Client: What is the target?

Consultant: It is a DUF1987 domain-containing protein from Pseudomonas, possibly just one domain of it.

Client: These are the sequences.

Target: MDNFYIDATATSPEVDFRFDQHLLSIKGESYPENAAAFYAPIVQQLRGFLESCKEVRITTNIALAYFNSSSTKMLFSIFDALDRSAQAGNHIEVNWYHDEEDETIFEFGEELKADFTSIIFNDHPITT

Starting minibinder, 93 residues: GLKVLKDDDRKMFVKAPRLPAGADVTAEVTILGETFEVSAEAEDLGRYAFLELDKDDYDALEEDEYDITVRLEFRSDGRRYTAEAPSKMRVRR

Predicted starting complex, target first:
Amino acid sequence: MDNFYIDATATSPEVDFRFDQHLLSIKGESYPENAAAFYAPIVQQLRGFLESCKEVRITTNIALAYFNSSSTKMLFSIFDALDRSAQAGNHIEVNWYHDEEDETIFEFGEELKADFTSIIFNDHPITT
Amino acid sequence: GLKVLKDDDRKMFVKAPRLPAGADVTAEVTILGETFEVSAEAEDLGRYAFLELDKDDYDALEEDEYDITVRLEFRSDGRRYTAEAPSKMRVRR
Repeated sequence: MDNFYIDATATSPEVDFRFDQHLLSIKGESYPENAAAFYAPIVQQLRGFLESCKEVRITTNIALAYFNSSSTKMLFSIFDALDRSAQAGNHIEVNWYHDEEDETIFEFGEELKADFTSIIFNDHPITT
Repeated sequence: GLKVLKDDDRKMFVKAPRLPAGADVTAEVTILGETFEVSAEAEDLGRYAFLELDKDDYDALEEDEYDITVRLEFRSDGRRYTAEAPSKMRVRR
């Protein structure tokens, strides 16, 4: 499966899925005008990759400085796909990066951790 | 209970732990004592819903920050459930 890359824009994050390295990344800010259209191919690529994985270690790095309600909906779909893969026997690690002073993003990460219990969720407060 | 996880503009993403996957759900928001029916779509993964206030109702509001009440109603296992939570809505132009 070929690696998958989307360059960041002013309103949408960089997506860097290095499937050959089992290393997935979403970074930047997310408030695209049409979140469903932006994230549909991303979710499709992720699901296709995860379905081909058997007892594989996968690392996902998420560093979103901002995301709106429509992006939040899509983020939960991404985490659901990762969690289902973990339930199927893959080792799924998620690294959640946020400004250490941003309690809203931290608290949101705690919601993800509480709902998607089969993944290994690592919180990463950072200084900016 | 009902928890508003994210809100911006006239859109909200909410968690309702008893909401079945893909269930028929109805929703209302109360703003300044007046109740508005809002569109509601239960997520395929269950427990979450995406809500949106009609554009005309939103545009009729003055720019301000409002204390609102969000209410969901749905059926699960033959029973009717209602859940509500306070939230805020910022109207901007």

Where does the binder sit?

Consultant: On a largely helical patch of the target. It includes a polar stretch from N68 to K73, the exposed ring of F76, and the acidic D80, E111 and D115. The binder meets it mainly with side chains from its strands. All structures and binding changes here are computed, and none has been checked by measurement. Each mutant is compared with the template, meaning the best design so far.

Client: What happens with L5D and Y48F?

Consultant: Computed binding goes down sharply, and the model cannot place the binder reliably. In the template, L5 on the first strand lies against the target's F76 and E111, while Y48 touches F76 and hydrogen-bonds to the target's D115. Aspartate would put a negative charge beside E111, and phenylalanine lacks the bonding hydroxyl. Either could be responsible.

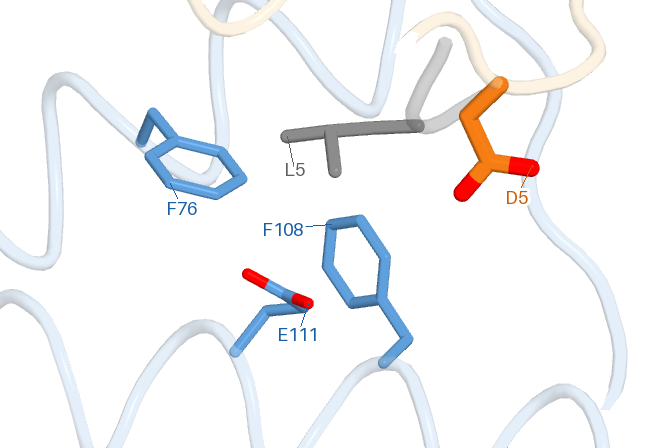
L5D laid onto the earlier pose near the target's F76, F108 and E111, with the old side chain gray, the new one orange and target residues blue. The close-ups each come from a single predicted structure, whose polar contacts are dashed; only those that persist from model to model count as bonds in the text.

Client: And F13N, E43D and F50I?

Consultant: This mutant is far less likely to bind, by the model, and has no dependable pose. The binder's F13 covers the target's T72, K73 and F76, and its F50 covers S69, S70 and K73. Binder loop residue E43 forms a salt bridge with that same lysine. Removing both rings and shortening the acid probably strips away the support around K73.

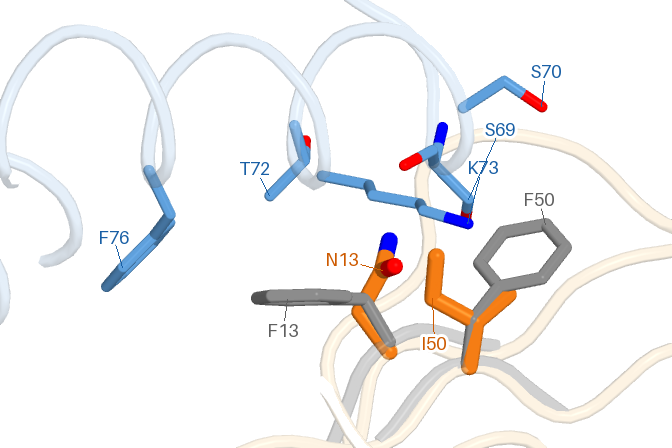
F13N and F50I laid onto the earlier pose, with the target's S69, S70, T72, K73 and F76.

Client: What about K6Q with L45I?

Consultant: Computed binding goes up, and this becomes the template. Q6, on the first strand, keeps lysine's hydrogen bond to the backbone of the target's F67 and adds one to T72, plausibly because an amide can both donate and accept. Loop residue I45 touches the target's F76 and D80 as leucine does. Some contacts go, including backbone bonds from binder positions 6 and 8 to the target's S69, and neither edit can take sole credit.

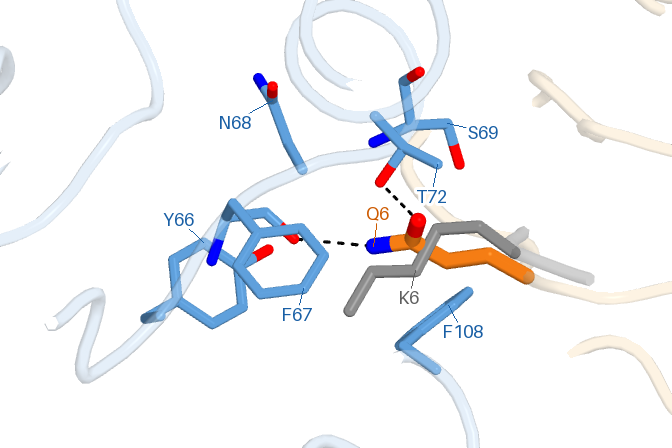
K6Q among the target's Y66, F67, N68, S69, T72 and F108.

Client: How do K11F and F13Y fare?

Consultant: Computed binding goes down steeply, leaving no trustworthy pose. Both are on the binder's second strand. K11 only grazes the target's S69 and S70, where a bulky ring may fit poorly. Tyrosine at 13 adds a hydroxyl that the space by the target's T72, K73 and F76 may not accommodate.

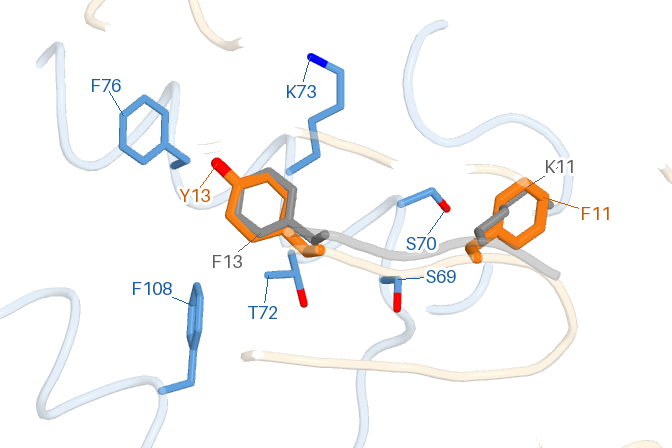
F13Y and K11F, with the target's S69, S70, T72, K73, F76 and F108.

Client: What comes of F13W, R47E and F50A?

Consultant: Computed binding stays about level, so the template stays, but the binder adopts a different pose. W13 leaves the target's T72, K73 and F76 for H124, P125 and I126, with a backbone hydrogen bond to T127. Binder position 47 trades a salt bridge with the target's D115 for one with K27, and A50 has no lasting contact. This does not show that the original site tolerates these edits.

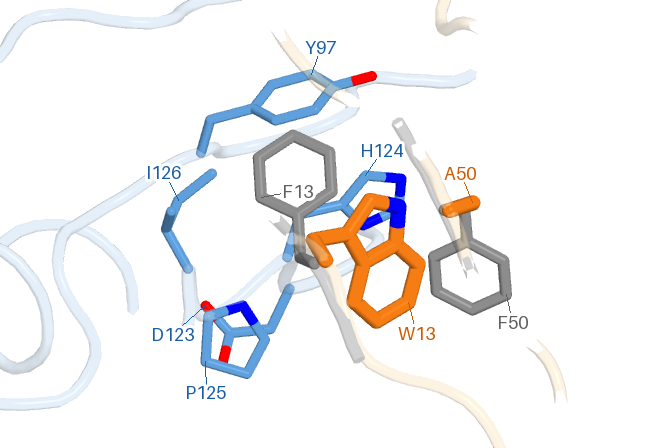
F13W and F50A, with the old binder laid onto the new pose near the target's Y97, D123, H124, P125 and I126.

Client: And K11Q alone?

Consultant: It is less likely to bind, by the model. Glutamine brushes the target's S69 and S70 just as lysine does, while the binder's Q6 shifts its packing from the target's S69 to F67. These small changes explain little, though the lost positive charge may matter against an acidic target.

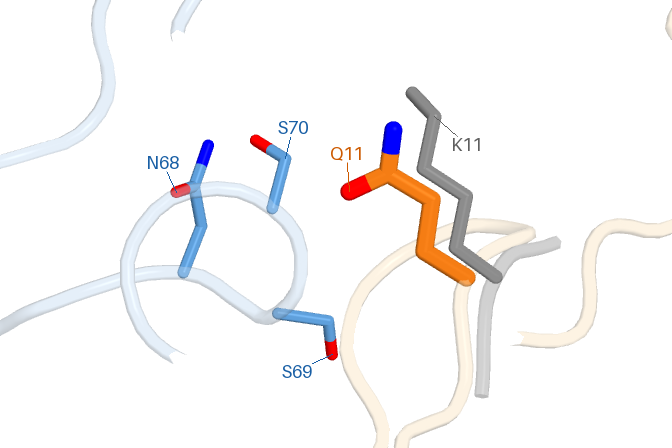
K11Q beside the target's N68, S69 and S70.

Client: What does the model make of D8F and K15E?

Consultant: Computed binding goes down a long way, with no settled pose. The binder's D8, on the first strand, nestles against the target's N68 and hydrogen-bonds to S69, which a phenyl side chain cannot do. K15, on the second strand, lies loosely near the target's E111 and D115, where glutamate would probably be repelled.

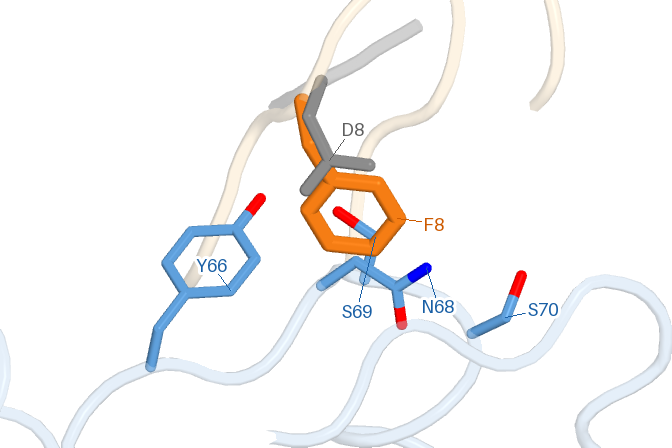
D8F laid onto the earlier pose, with the target's Y66, N68, S69 and S70.

Client: How about F13Y with Y48W?

Consultant: By the model, this pair is much less likely to bind, and its placement is uncertain. The template's F13 and Y48 both touch the target's F76, so enlarging both may crowd it. Tryptophan also lacks the hydroxyl that Y48 offers the target's D115. As before, F13Y comes with another edit, so its share is unknown.

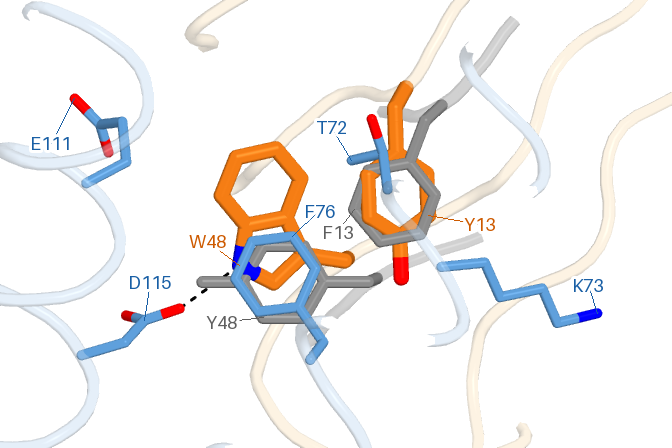
F13Y and Y48W, with the target's T72, K73, F76, E111 and D115.

Client: What about Q6L, T26S and D77E?

Consultant: Computed binding goes down heavily, and no reliable pose emerges. Leucine's side chain cannot replace the hydrogen bonds that the binder's Q6 makes to the target's F67 backbone and T72. The binder's T26 and D77 have no regular contact with the target, so Q6L is the likeliest cause.

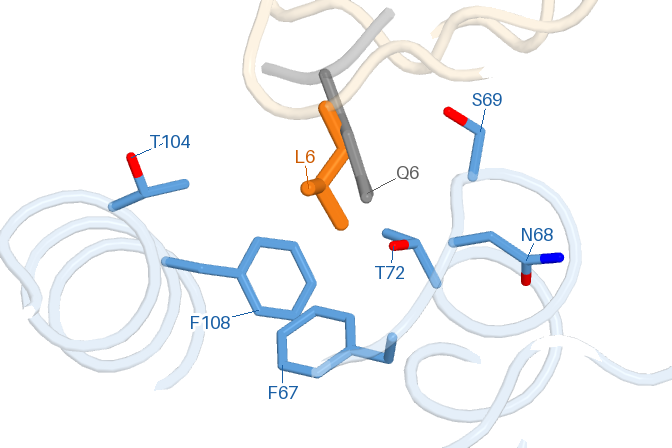
Q6L among the target's F67, N68, S69, T72, T104 and F108.

Client: And Q6L paired with F50M?

Consultant: The mutant is far less likely to bind, by the model, which finds no convincing placement. Along with losing the amide at 6, the binder swaps a flat ring over the target's S69, S70 and K73 for a flexible chain. The two Q6L mutants suggest that position 6 needs a polar tip, though neither isolates it.

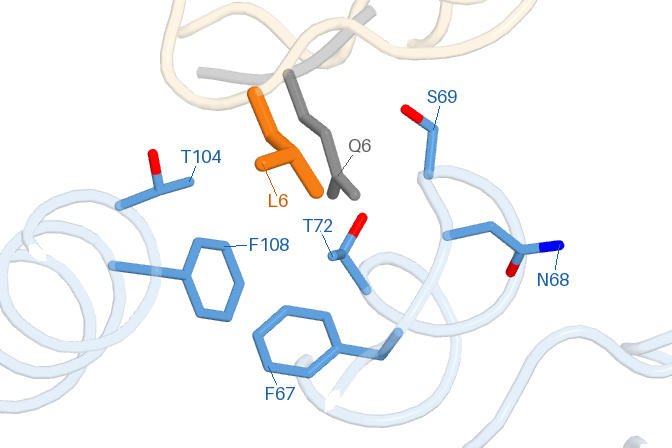
Q6L near the target's F67, N68, S69, T72, T104 and F108.

Client: What does F13D do?

Consultant: Computed binding goes down drastically, and the pose becomes unreliable. Here the effect belongs to position 13 alone. Aspartate might seem a good partner for the target's K73, but the ring it replaces also covers T72 and F76. That nonpolar coverage appears to be worth much more than a possible charge pair.

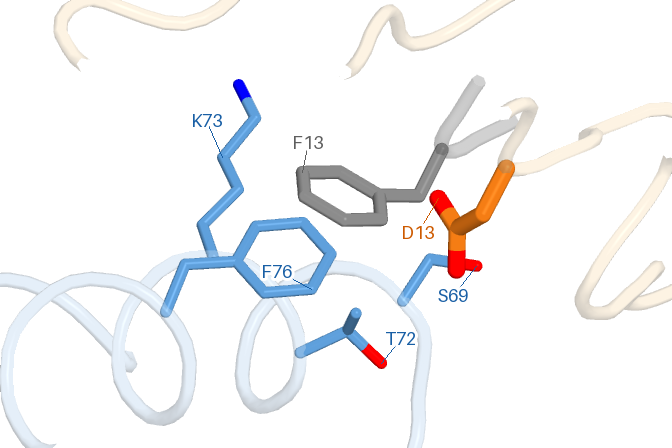
F13D beside the target's S69, T72, K73 and F76.

Client: And R10G?

Consultant: Computed binding goes up, and the template now carries G10. Neither arginine nor glycine holds a contact with the target, so the interface offers no explanation. Glycine may ease the turn between the binder's first two strands.

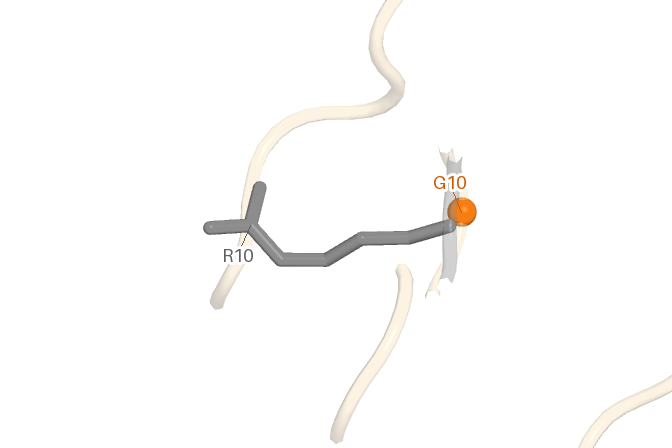
R10G, with no target residue close enough to be drawn.

Client: What happens with D7S, M12S and R18E?

Consultant: This mutant is more likely to bind, by the model, and all three edits carry forward. Where D7 only skims the target's S69, S7 makes a backbone hydrogen bond to it, and the binder's Q6 and D8 regain theirs. S12 comes lightly against S69, while loop position 18 stays out of contact. The binder's E41 loses its salt bridge to the target's K73. A better-seated first strand may outweigh that loss, but no edit is isolated.

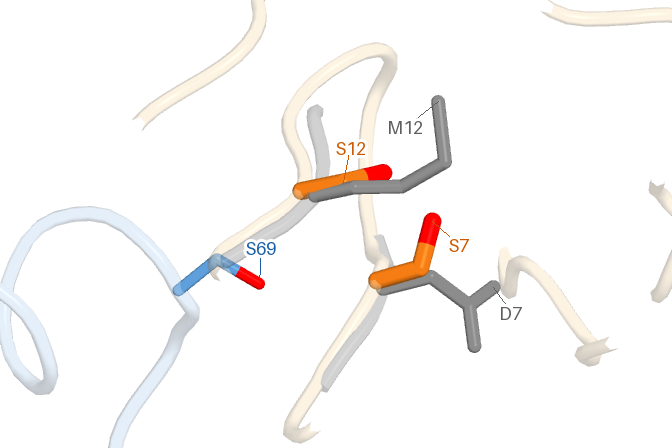
D7S and M12S, with the target's S69.

Client: How do A27G and R79E compare?

Consultant: Computed binding is essentially unchanged, and the template is kept. Both are binder strand positions that stay clear of the target before and after. The binder's D8 loses its backbone bond to the target's S69, at no evident cost.

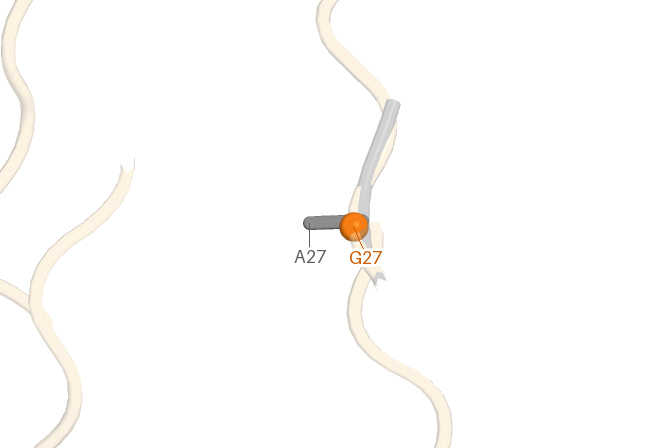
A27G, with no target residue near enough to appear.

Client: What about V38I?

Consultant: Computed binding goes down sharply, and the model cannot settle on a pose. V38 sits in a binder loop without any sustained target contact, so the contacts do not account for this. The extra carbon may disturb the binder's own packing.

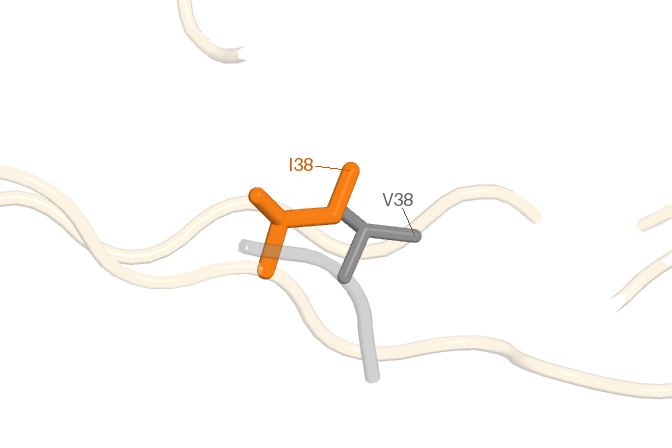
V38I laid onto the earlier pose, with no target residue close enough to be drawn.

Client: And V38I together with D64G and A83L?

Consultant: It is much less likely to bind, by the model, again without a credible pose. The binder's D64 and A83 are strand residues that do not engage the target. V38I alone is enough for a drop of this kind, so all we learn is that they fail to rescue it.

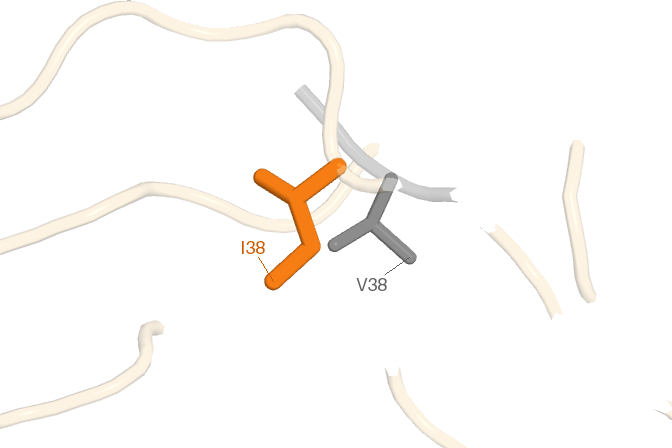
V38I laid onto the earlier pose, with no target residue in drawing range.

Client: What about P17E, V38I and D64G?

Consultant: Computed binding goes down greatly, although a pose is retained. P17 has no target contact, but E17 brings a negative charge close to the target's D115. I38 and G64 stay out of contact. The binder's Q6 and D8 lose their backbone bonds to the target's S69, and its I45 leaves D80. Repulsion may contribute, but V38I is present too.

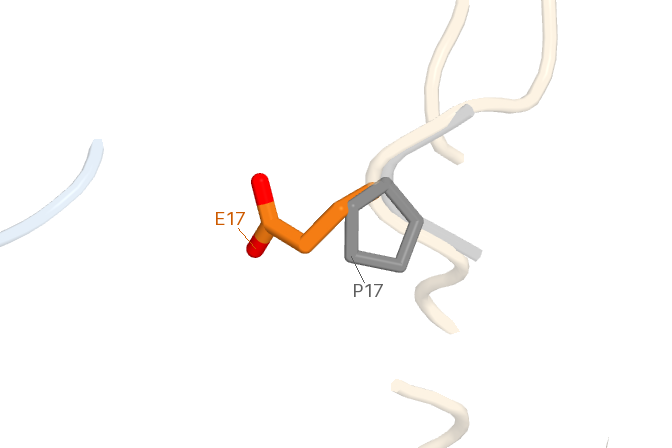
P17E, with no target residue close enough to be drawn.

Client: And P20R, S39R and R47I?

Consultant: Computed binding goes up, making this the template. Loop position 47 gives up its salt bridge to the target's D115, and neither new arginine touches the target. The binder's K15 now presses against D115, where its Y48 loses some packing, and its K3 closes in on the target's E111. Added positive charge or a better-placed K15 may help, but the edits cannot be separated.

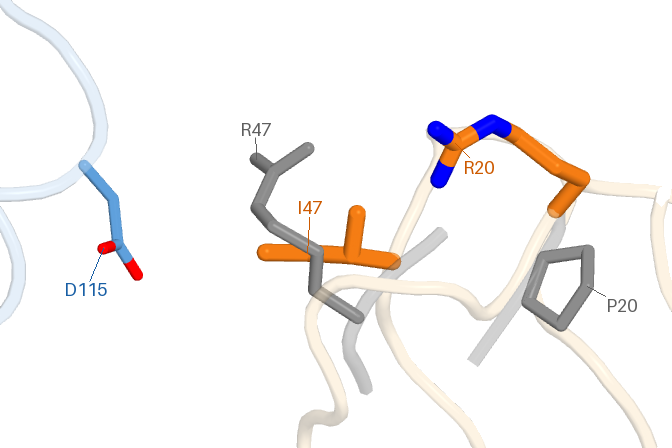
R47I and P20R, with the target's D115.

Client: Which design is best overall?

Consultant: That last mutant, which carries K6Q, D7S, R10G, M12S, R18E, P20R, S39R, L45I and R47I. It is far more likely to bind than the starting design, by the model, and its interface is predicted with confidence.

Final sequence: GLKVLQSDDGKSFVKAPELRAGADVTAEVTILGETFEVRAEAEDIGIYAFLELDKDDYDALEEDEYDITVRLEFRSDGRRYTAEAPSKMRVRR

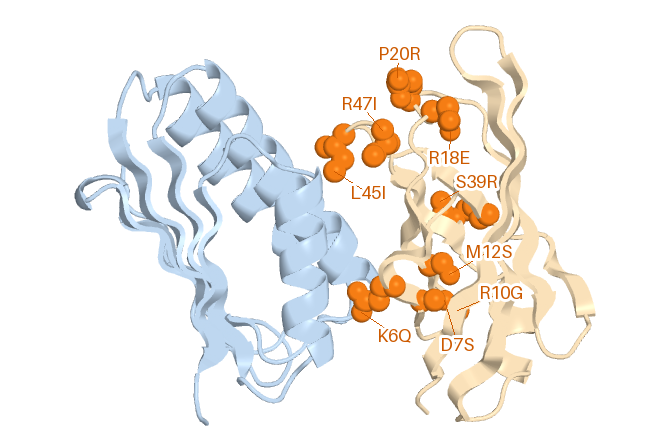
The whole final complex, with the target pale blue, the binder pale orange and the side chains that differ from the start as orange spheres.

Client: So what does this target want from a binder?

Consultant: The predictions favor a nonpolar center with polar and charged edges. At the center, the binder's F13 and F50 lay their rings along the target's helix from S69 to F76, while its L5, I45 and Y48 gather around F76. The evidence is firmest for phenylalanine at 13, as the others are only changed in combination.

At one edge, the favored design has glutamine at 6, serine at 7 and aspartate at 8, hydrogen-bonding to the target's stretch from F67 to T72. Its charges complement the target's: the binder's K3 pairs with E111, its K15 with E111 and D115, and its E43 with K73. The hydroxyl of Y48 also bonds to D115, while arginine at 47 is dispensable in this design.

The predictions argue against aspartate at 13 and, less directly, against greasy side chains at 6 or 8 and acids facing the target's E111 and D115. Positions with little or no contact matter too: the model prefers glycine to arginine at 10, lysine to glutamine at 11, and valine to isoleucine at 38.